The target is the sulfurtransferase TusA from Bacillales: MNIDLQLDAKGLACPMPIVRTKKAIDTLEAGQILEVTVTDKGSLADIPAWANASKNTILSQEVNGEEITFTIQKG

The starting binder is a nanobody, numbered sequentially along its chain: QLQLVESGGGLVQAGGSLRLSCTASGSPYVMGWFRQGPGKEREFVAVIFVSDGSPYYVDSVKGRFTISRDNAKNTLYLQMNSLKSEDTAVYYCAATESIDEDLGYWGKGTRVTVSS

Predicted complex (target, then binder):
Amino acid sequence: MNIDLQLDAKGLACPMPIVRTKKAIDTLEAGQILEVTVTDKGSLADIPAWANASKNTILSQEVNGEEITFTIQKG
Amino acid sequence: QLQLVESGGGLVQAGGSLRLSCTASGSPYVMGWFRQGPGKEREFVAVIFVSDGSPYYVDSVKGRFTISRDNAKNTLYLQMNSLKSEDTAVYYCAATESIDEDLGYWGKGTRVTVSS
Repeated sequence: MNIDLQLDAKGLACPMPIVRTKKAIDTLEAGQILEVTVTDKGSLADIPAWANASKNTILSQEVNGEEITFTIQKG
Repeated sequence: QLQLVESGGGLVQAGGSLRLSCTASGSPYVMGWFRQGPGKEREFVAVIFVSDGSPYYVDSVKGRFTISRDNAKNTLYLQMNSLKSEDTAVYYCAATESIDEDLGYWGKGTRVTVSS
């Protein structure tokens, strides 16, 4: 899987992980892939809900300790 | 530097509606609403991206609240319908001038009380 853009959103509280994710994915073309890492536990629900509402696809999510990494494909 | 002035709070019966307004004195990049209920931490309610008008809401208000913005008046709105007692809180307008920074500008808040 080729990641087109990586976003470090660790240390940010709601809603800033979503704000930063939207900014990042808006720079991409349809089909391109964003990887975003957060530490906000609310993002386990918020980022998938945002992606569904914005017609972007969560390809994977991994939890490693406090870090959560999402891979999101621009729709 | 942004200055934010909220208005529209008040006392309303459960099931009722209120519209909050927040007038900005600068050029915000992202604006949003937060609230702090009695004995609770301040929580996110909704944000709107100024560039394309797209909104995002916390799950507990989806379908009941609508965030919108009048660009000509530089004014943010929160239309609150089907109000519940748990919506009782001080509502704060917040904004940033840069997407790379946290929401650093906050209004004084406007109180909303929902009675049963």

All structures and binding effects described here are computed rather than measured.

The first candidate changes binder phenylalanine 49 to asparagine, aspartate 52 to isoleucine and serine 54 to glycine; predicted affinity falls relative to the starting sequence, which remains the working design. Phe49 originally lies against target Val19 and Lys22, Asp52 forms a salt bridge with that lysine, and Ser54 grazes it. The candidate cannot be placed reliably. Losing the aromatic surface is a plausible cause, but no substitution is isolated.

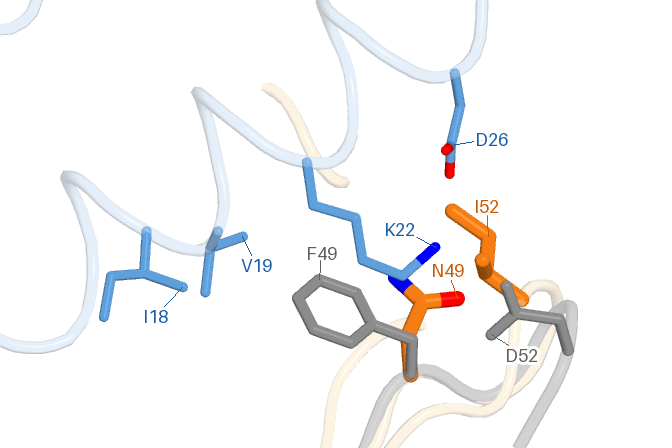
Aspartate 52 to isoleucine and phenylalanine 49 to asparagine on the earlier pose, with old side chains gray, new ones orange, and target Ile18, Val19, Lys22 and Asp26 blue. The close-ups each come from a single predicted structure, whose polar contacts are dashed; the discussion ignores those that don't recur across predictions.

As modelled, tyrosine 56 to arginine is a loss for binding. Tyr56 rests on target Ile18 and Trp50 and hydrogen-bonds to Asp46, whereas the arginine candidate has no dependable pose. Arginine could in principle pair with the aspartate, but probably replaces the ring's nonpolar packing poorly.

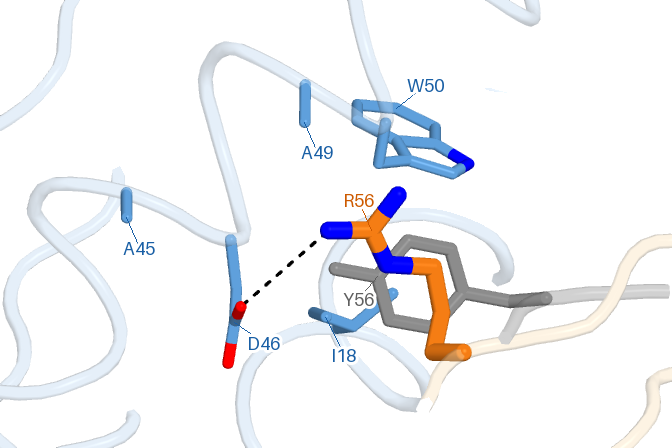
Tyrosine 56 to arginine, with target Ile18, Ala45, Asp46, Ala49 and Trp50.

The set of tyrosine 56 to lysine, aspartate 100 to tyrosine and aspartate 102 to tryptophan is predicted to greatly underperform the working design. It removes the Tyr56 ring and the salt bridge from Asp100 to target Lys23, and adds bulk where Asp102 only brushes target Leu12 and Met16. No reliable structure emerges to separate these effects.

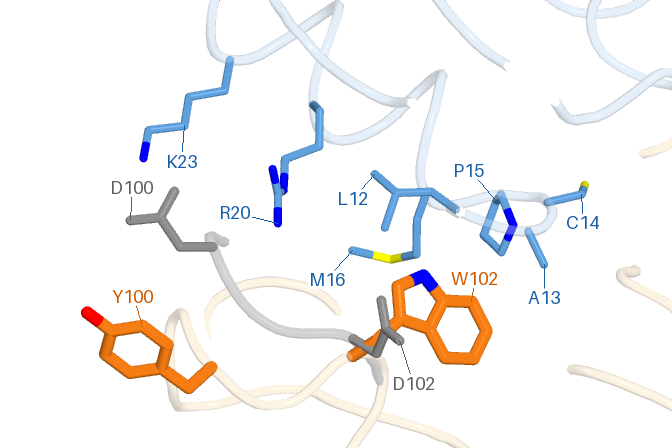
Aspartate 102 to tryptophan and aspartate 100 to tyrosine on the earlier pose, with target Leu12, Met16, Arg20 and Lys23.

The predicted effect of phenylalanine 49 to tryptophan, isoleucine 99 to valine and leucine 103 to phenylalanine is neutral, and the working design stands. Trp49 adds contact with target Ile18, while Val99 loses target Val19 and Phe103 loses target Pro15. These nonpolar gains and losses may offset one another.

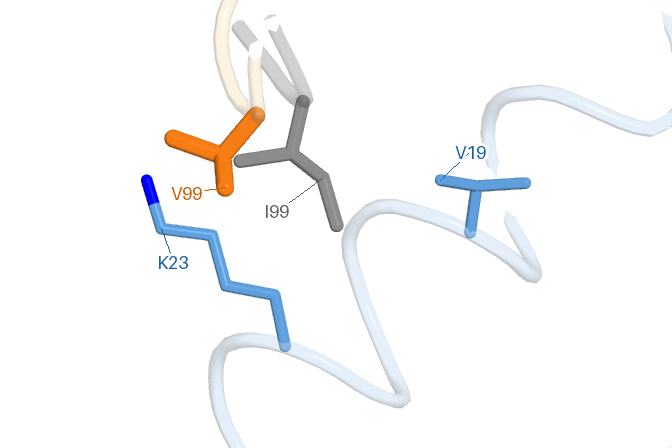
Isoleucine 99 to valine, with target Val19 and Lys23.

With valine 47 to isoleucine, aspartate 52 to methionine and isoleucine 99 to phenylalanine, computed affinity decreases. Val47 makes no lasting contact, Asp52 pairs with target Lys22, and Ile99 fits against target Val19 and Lys23. A rigid ring may suit that last site poorly, although the pose is too uncertain to tell.

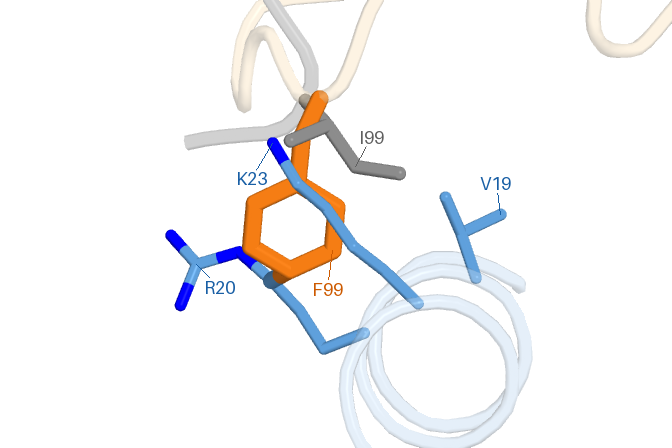
Isoleucine 99 to phenylalanine, with target Val19, Arg20 and Lys23.

On the predictions, combining valine 30 to lysine, phenylalanine 49 to leucine and aspartate 100 to serine is a large loss for binding. Val30 and Phe49 both cover target Val19, and Asp100 pairs with target Lys23. No convincing complex forms, perhaps because the nonpolar patch would now face a charge and a smaller side chain.

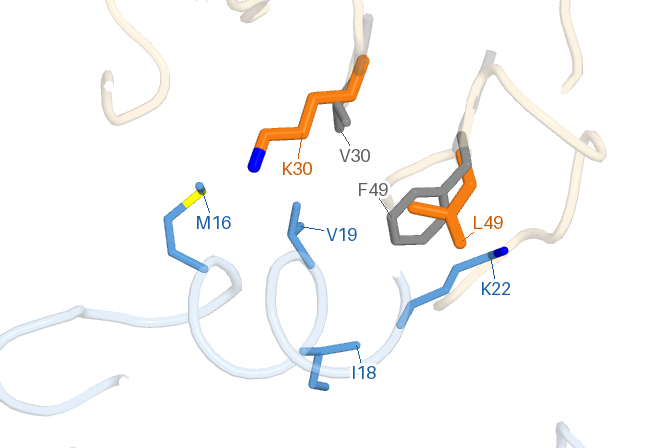
Phenylalanine 49 to leucine and valine 30 to lysine on the earlier pose, with target Met16, Ile18, Val19 and Lys22.

Phenylalanine 49 to tryptophan alone matches the working design in predicted binding and is not retained. The larger ring keeps target Val19 and Lys22 and also reaches Ile18. The site appears to accommodate either aromatic residue without rewarding the extra surface.

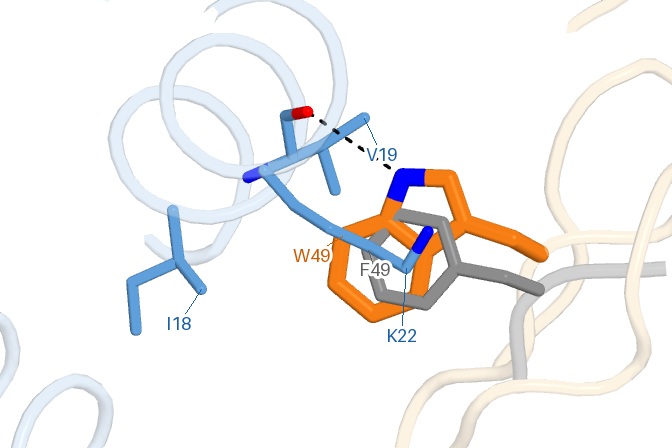
Phenylalanine 49 to tryptophan, with target Ile18, Val19 and Lys22.

The computed effect of phenylalanine 49 to tryptophan, isoleucine 99 to leucine and aspartate 102 to glycine is neutral, so none is kept. Trp49 again reaches target Ile18, and Gly102 skims target Met16. Leu99 keeps target Lys23 but loses Val19 and the backbone hydrogen bond to Arg20. Binder Asp100 also loses its salt bridge, suggesting that these polar contacts are dispensable or compensated.

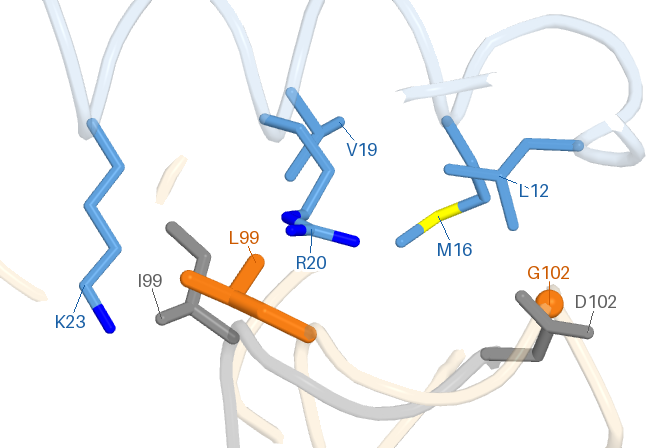
Isoleucine 99 to leucine and aspartate 102 to glycine, with target Leu12, Met16, Val19, Arg20 and Lys23.

The next candidate changes valine 30 to phenylalanine, glutamate 101 to glutamine and aspartate 102 to lysine; predicted affinity rises sharply, and it becomes the working design. Phe30 spans target Pro15 as well as Val19. Where the acidic residues made only glancing contact, Gln101 lies on target Met16, and Lys102 meets target Leu12 and forms a backbone-to-backbone hydrogen bond with Ala13.

The pose also shifts: binder Tyr29 gains target Val19 and binder Phe34 gains Cys14 and Ile18, while binder Phe44 leaves Cys14 and Pro15 and binder Tyr56 leaves Ile18. Better coverage of this nonpolar loop and helix probably helps, although no single substitution can be credited.

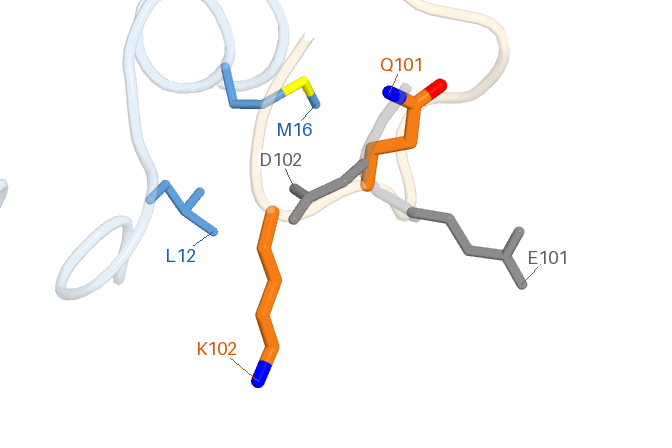
Aspartate 102 to lysine and glutamate 101 to glutamine, with target Leu12 and Met16.

As modelled, leucine 103 to tyrosine is a large gain for binding and is carried forward. In the shifted pose, Leu103 only grazes target Ala13 and Met16, whereas tyrosine settles against Ala13. Closer packing may contribute, but this modest change does not fully explain the size of the gain.

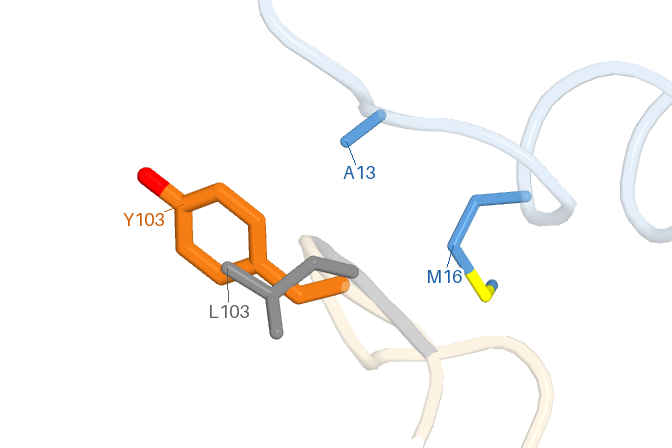
Leucine 103 to tyrosine, with target Ala13 and Met16.

The set of proline 28 to valine, proline 55 to isoleucine and aspartate 100 to histidine outperforms the working design in predicted binding and replaces it. Positions 28 and 55 make no lasting contact before or after. Position 100 trades a marginal contact with target Arg20 for one with Met16, and binder Phe44 stops packing against target Asp46. The contacts do not explain the improvement.

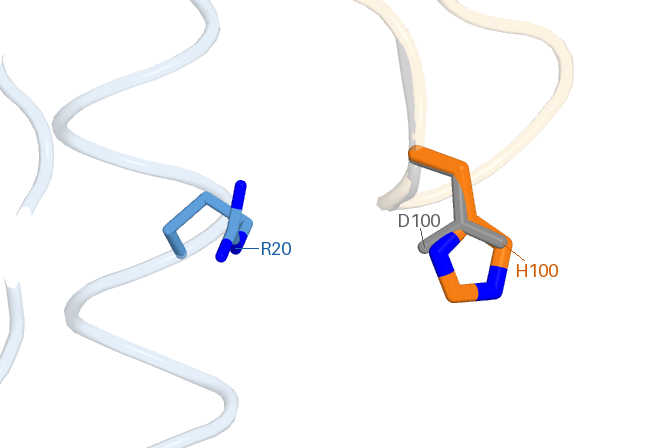
Aspartate 100 to histidine, with target Arg20.

The predicted effect of tyrosine 103 to phenylalanine is neutral, and tyrosine stays. In the current working design, Tyr103 only brushes target Ala13 and Met16. Phenylalanine does the same, so the hydroxyl appears unnecessary.

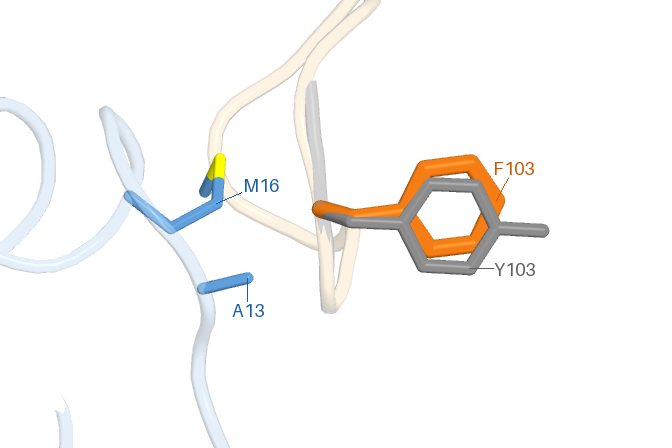
Tyrosine 103 to phenylalanine, with target Ala13 and Met16.

With phenylalanine 30 to alanine, glutamine 101 to glutamate and lysine 102 to glutamate, computed affinity decreases. Ala30 loses target Pro15 and scarcely reaches Val19, and the packing of binder Phe34, Phe44 and Thr96 rearranges. The glutamates preserve the contacts with target Leu12, Ala13 and Met16, and Glu101 adds a backbone hydrogen bond to target Arg20. This points to the missing ring, although the added negative charge may also matter.

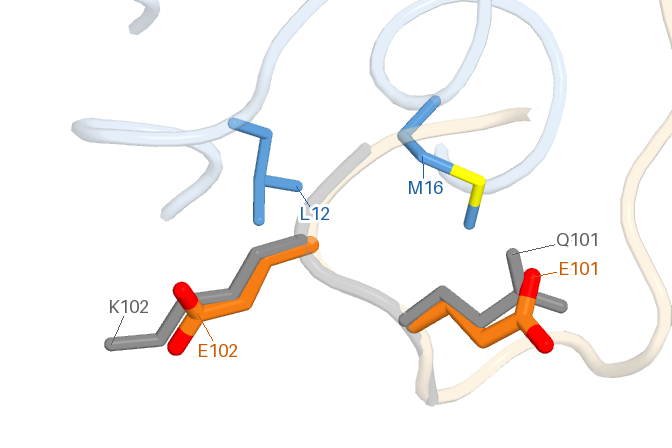
Lysine 102 to glutamate and glutamine 101 to glutamate, with target Leu12 and Met16.

On the predictions, combining phenylalanine 30 to tyrosine, phenylalanine 49 to arginine and serine 98 to asparagine is a large loss for binding. The two phenylalanines cover target Pro15, Val19 and Lys22, while Ser98 is peripheral. The candidate has no trustworthy pose. Arginine near target Lys22 could be repelled, and a hydroxyl at position 30 could be costly to bury.

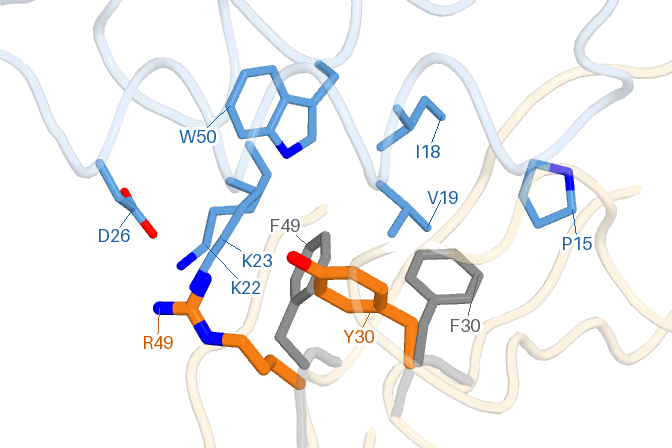
Phenylalanine 30 to tyrosine and phenylalanine 49 to arginine on the earlier pose, with target Pro15, Ile18, Val19 and Lys22.

Tyrosine 103 to valine matches the working design in modelled binding and is not adopted. Valine sits against target Ala13, which the tyrosine only skims, so a ring is apparently not required here.

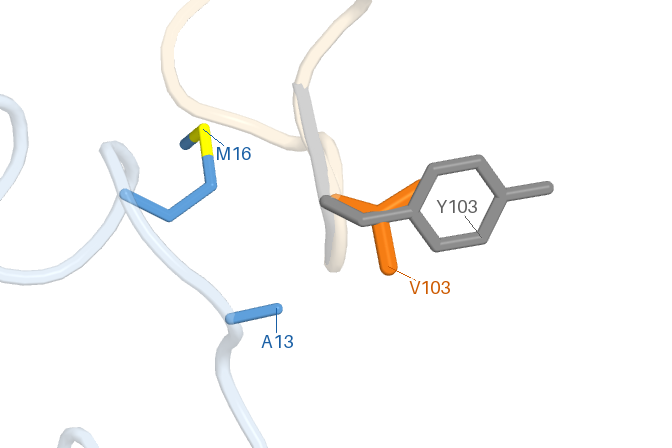
Tyrosine 103 to valine, with target Ala13 and Met16.

The effect of serine 98 to isoleucine is a reduction in predicted binding. Serine lightly touches target Met16, whereas isoleucine finds no steady partner. Binder Thr96 loses target Pro15, although binder Phe44 gains Ile18 and Asp46 and the Gln101 backbone bonds to target Arg20. The branched side chain may act indirectly by reshaping the binder loop.

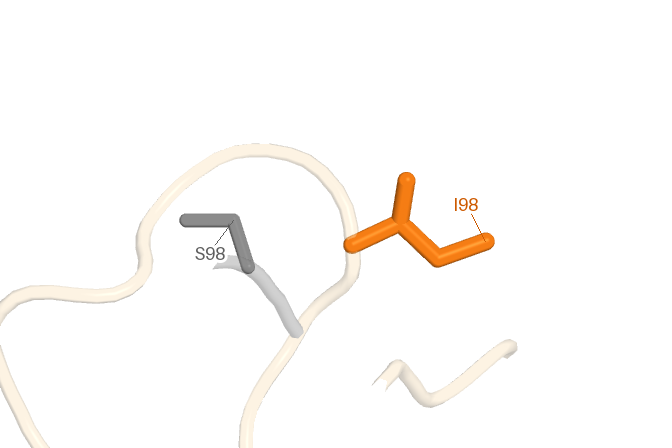
Serine 98 to isoleucine, with the old binder laid onto the new pose and no target residue near enough to draw.

The next candidate changes serine 98 to arginine, isoleucine 99 to valine and tyrosine 103 to tryptophan; predicted affinity falls. Arg98 makes no stable contact, Val99 gives up target Val19 and Lys23, and Trp103 only grazes target Met16. Binder Tyr29 and Gln101 pick up target Lys23, but Gln101 leaves target Met16 and binder Thr96 again leaves Pro15. A disturbed loop is a plausible cause.

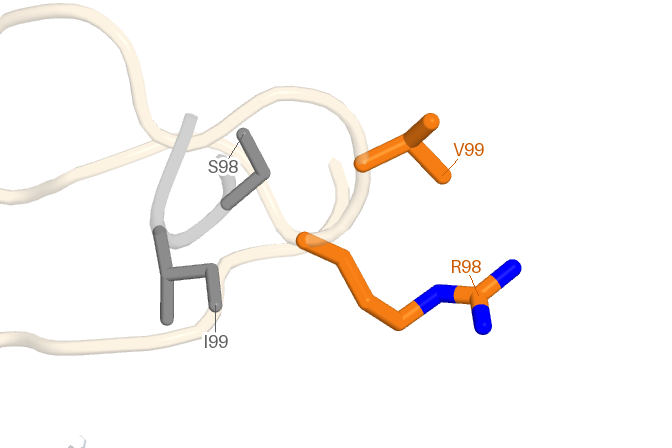
Isoleucine 99 to valine and serine 98 to arginine, with the old binder laid onto the new pose and no target residue near enough to draw.

As modelled, aspartate 52 to serine makes little difference to binding, and aspartate stays. Asp52 forms a salt bridge with target Lys22 but also lies near the like-charged Asp26. Serine only brushes the lysine, so the lost attraction and relieved repulsion may cancel.

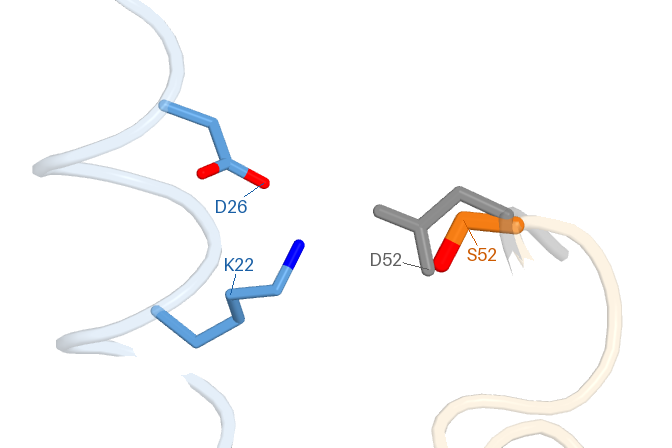
Aspartate 52 to serine, with target Lys22 and Asp26.

The best design carries Val28, Phe30, Ile55, His100, Gln101, Lys102 and Tyr103. It has a confidently modelled interface and is predicted to bind far better than the starting nanobody. Its sequence is: QLQLVESGGGLVQAGGSLRLSCTASGSVYFMGWFRQGPGKEREFVAVIFVSDGSIYYVDSVKGRFTISRDNAKNTLYLQMNSLKSEDTAVYYCAATESIHQKYGYWGKGTRVTVSS

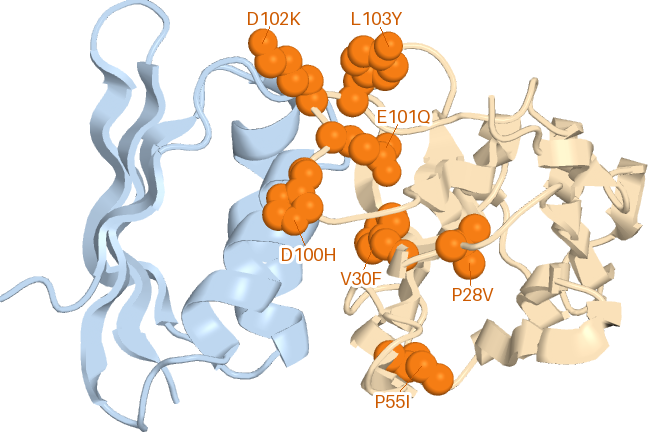
The final complex, with the target pale blue, the binder pale orange and side chains that differ from the start as orange spheres.

The predictions favor a binder that covers the target's nonpolar stretch from Leu12 to Val19. Binder Tyr29, Phe30, Phe34, Phe49 and Trp106 supply aromatic surface there, supported by Thr96 and the aliphatic Ile99, while binder Phe44 and Tyr56 cover the helix around target Trp50 and Ala53. Together with Phe30, glutamine and lysine are favored over acidic residues at binder positions 101 and 102, where they meet target Met16 and Leu12. Position 103 does better with tyrosine than leucine and also accepts phenylalanine or valine. Position 49 tolerates tryptophan, and the salt bridge at 52 appears optional. The predictions disfavor replacing Tyr56 with a basic residue or enlarging Ser98 and, on the evidence of combined substitutions only, placing small, polar or charged side chains at binder positions 30 and 49.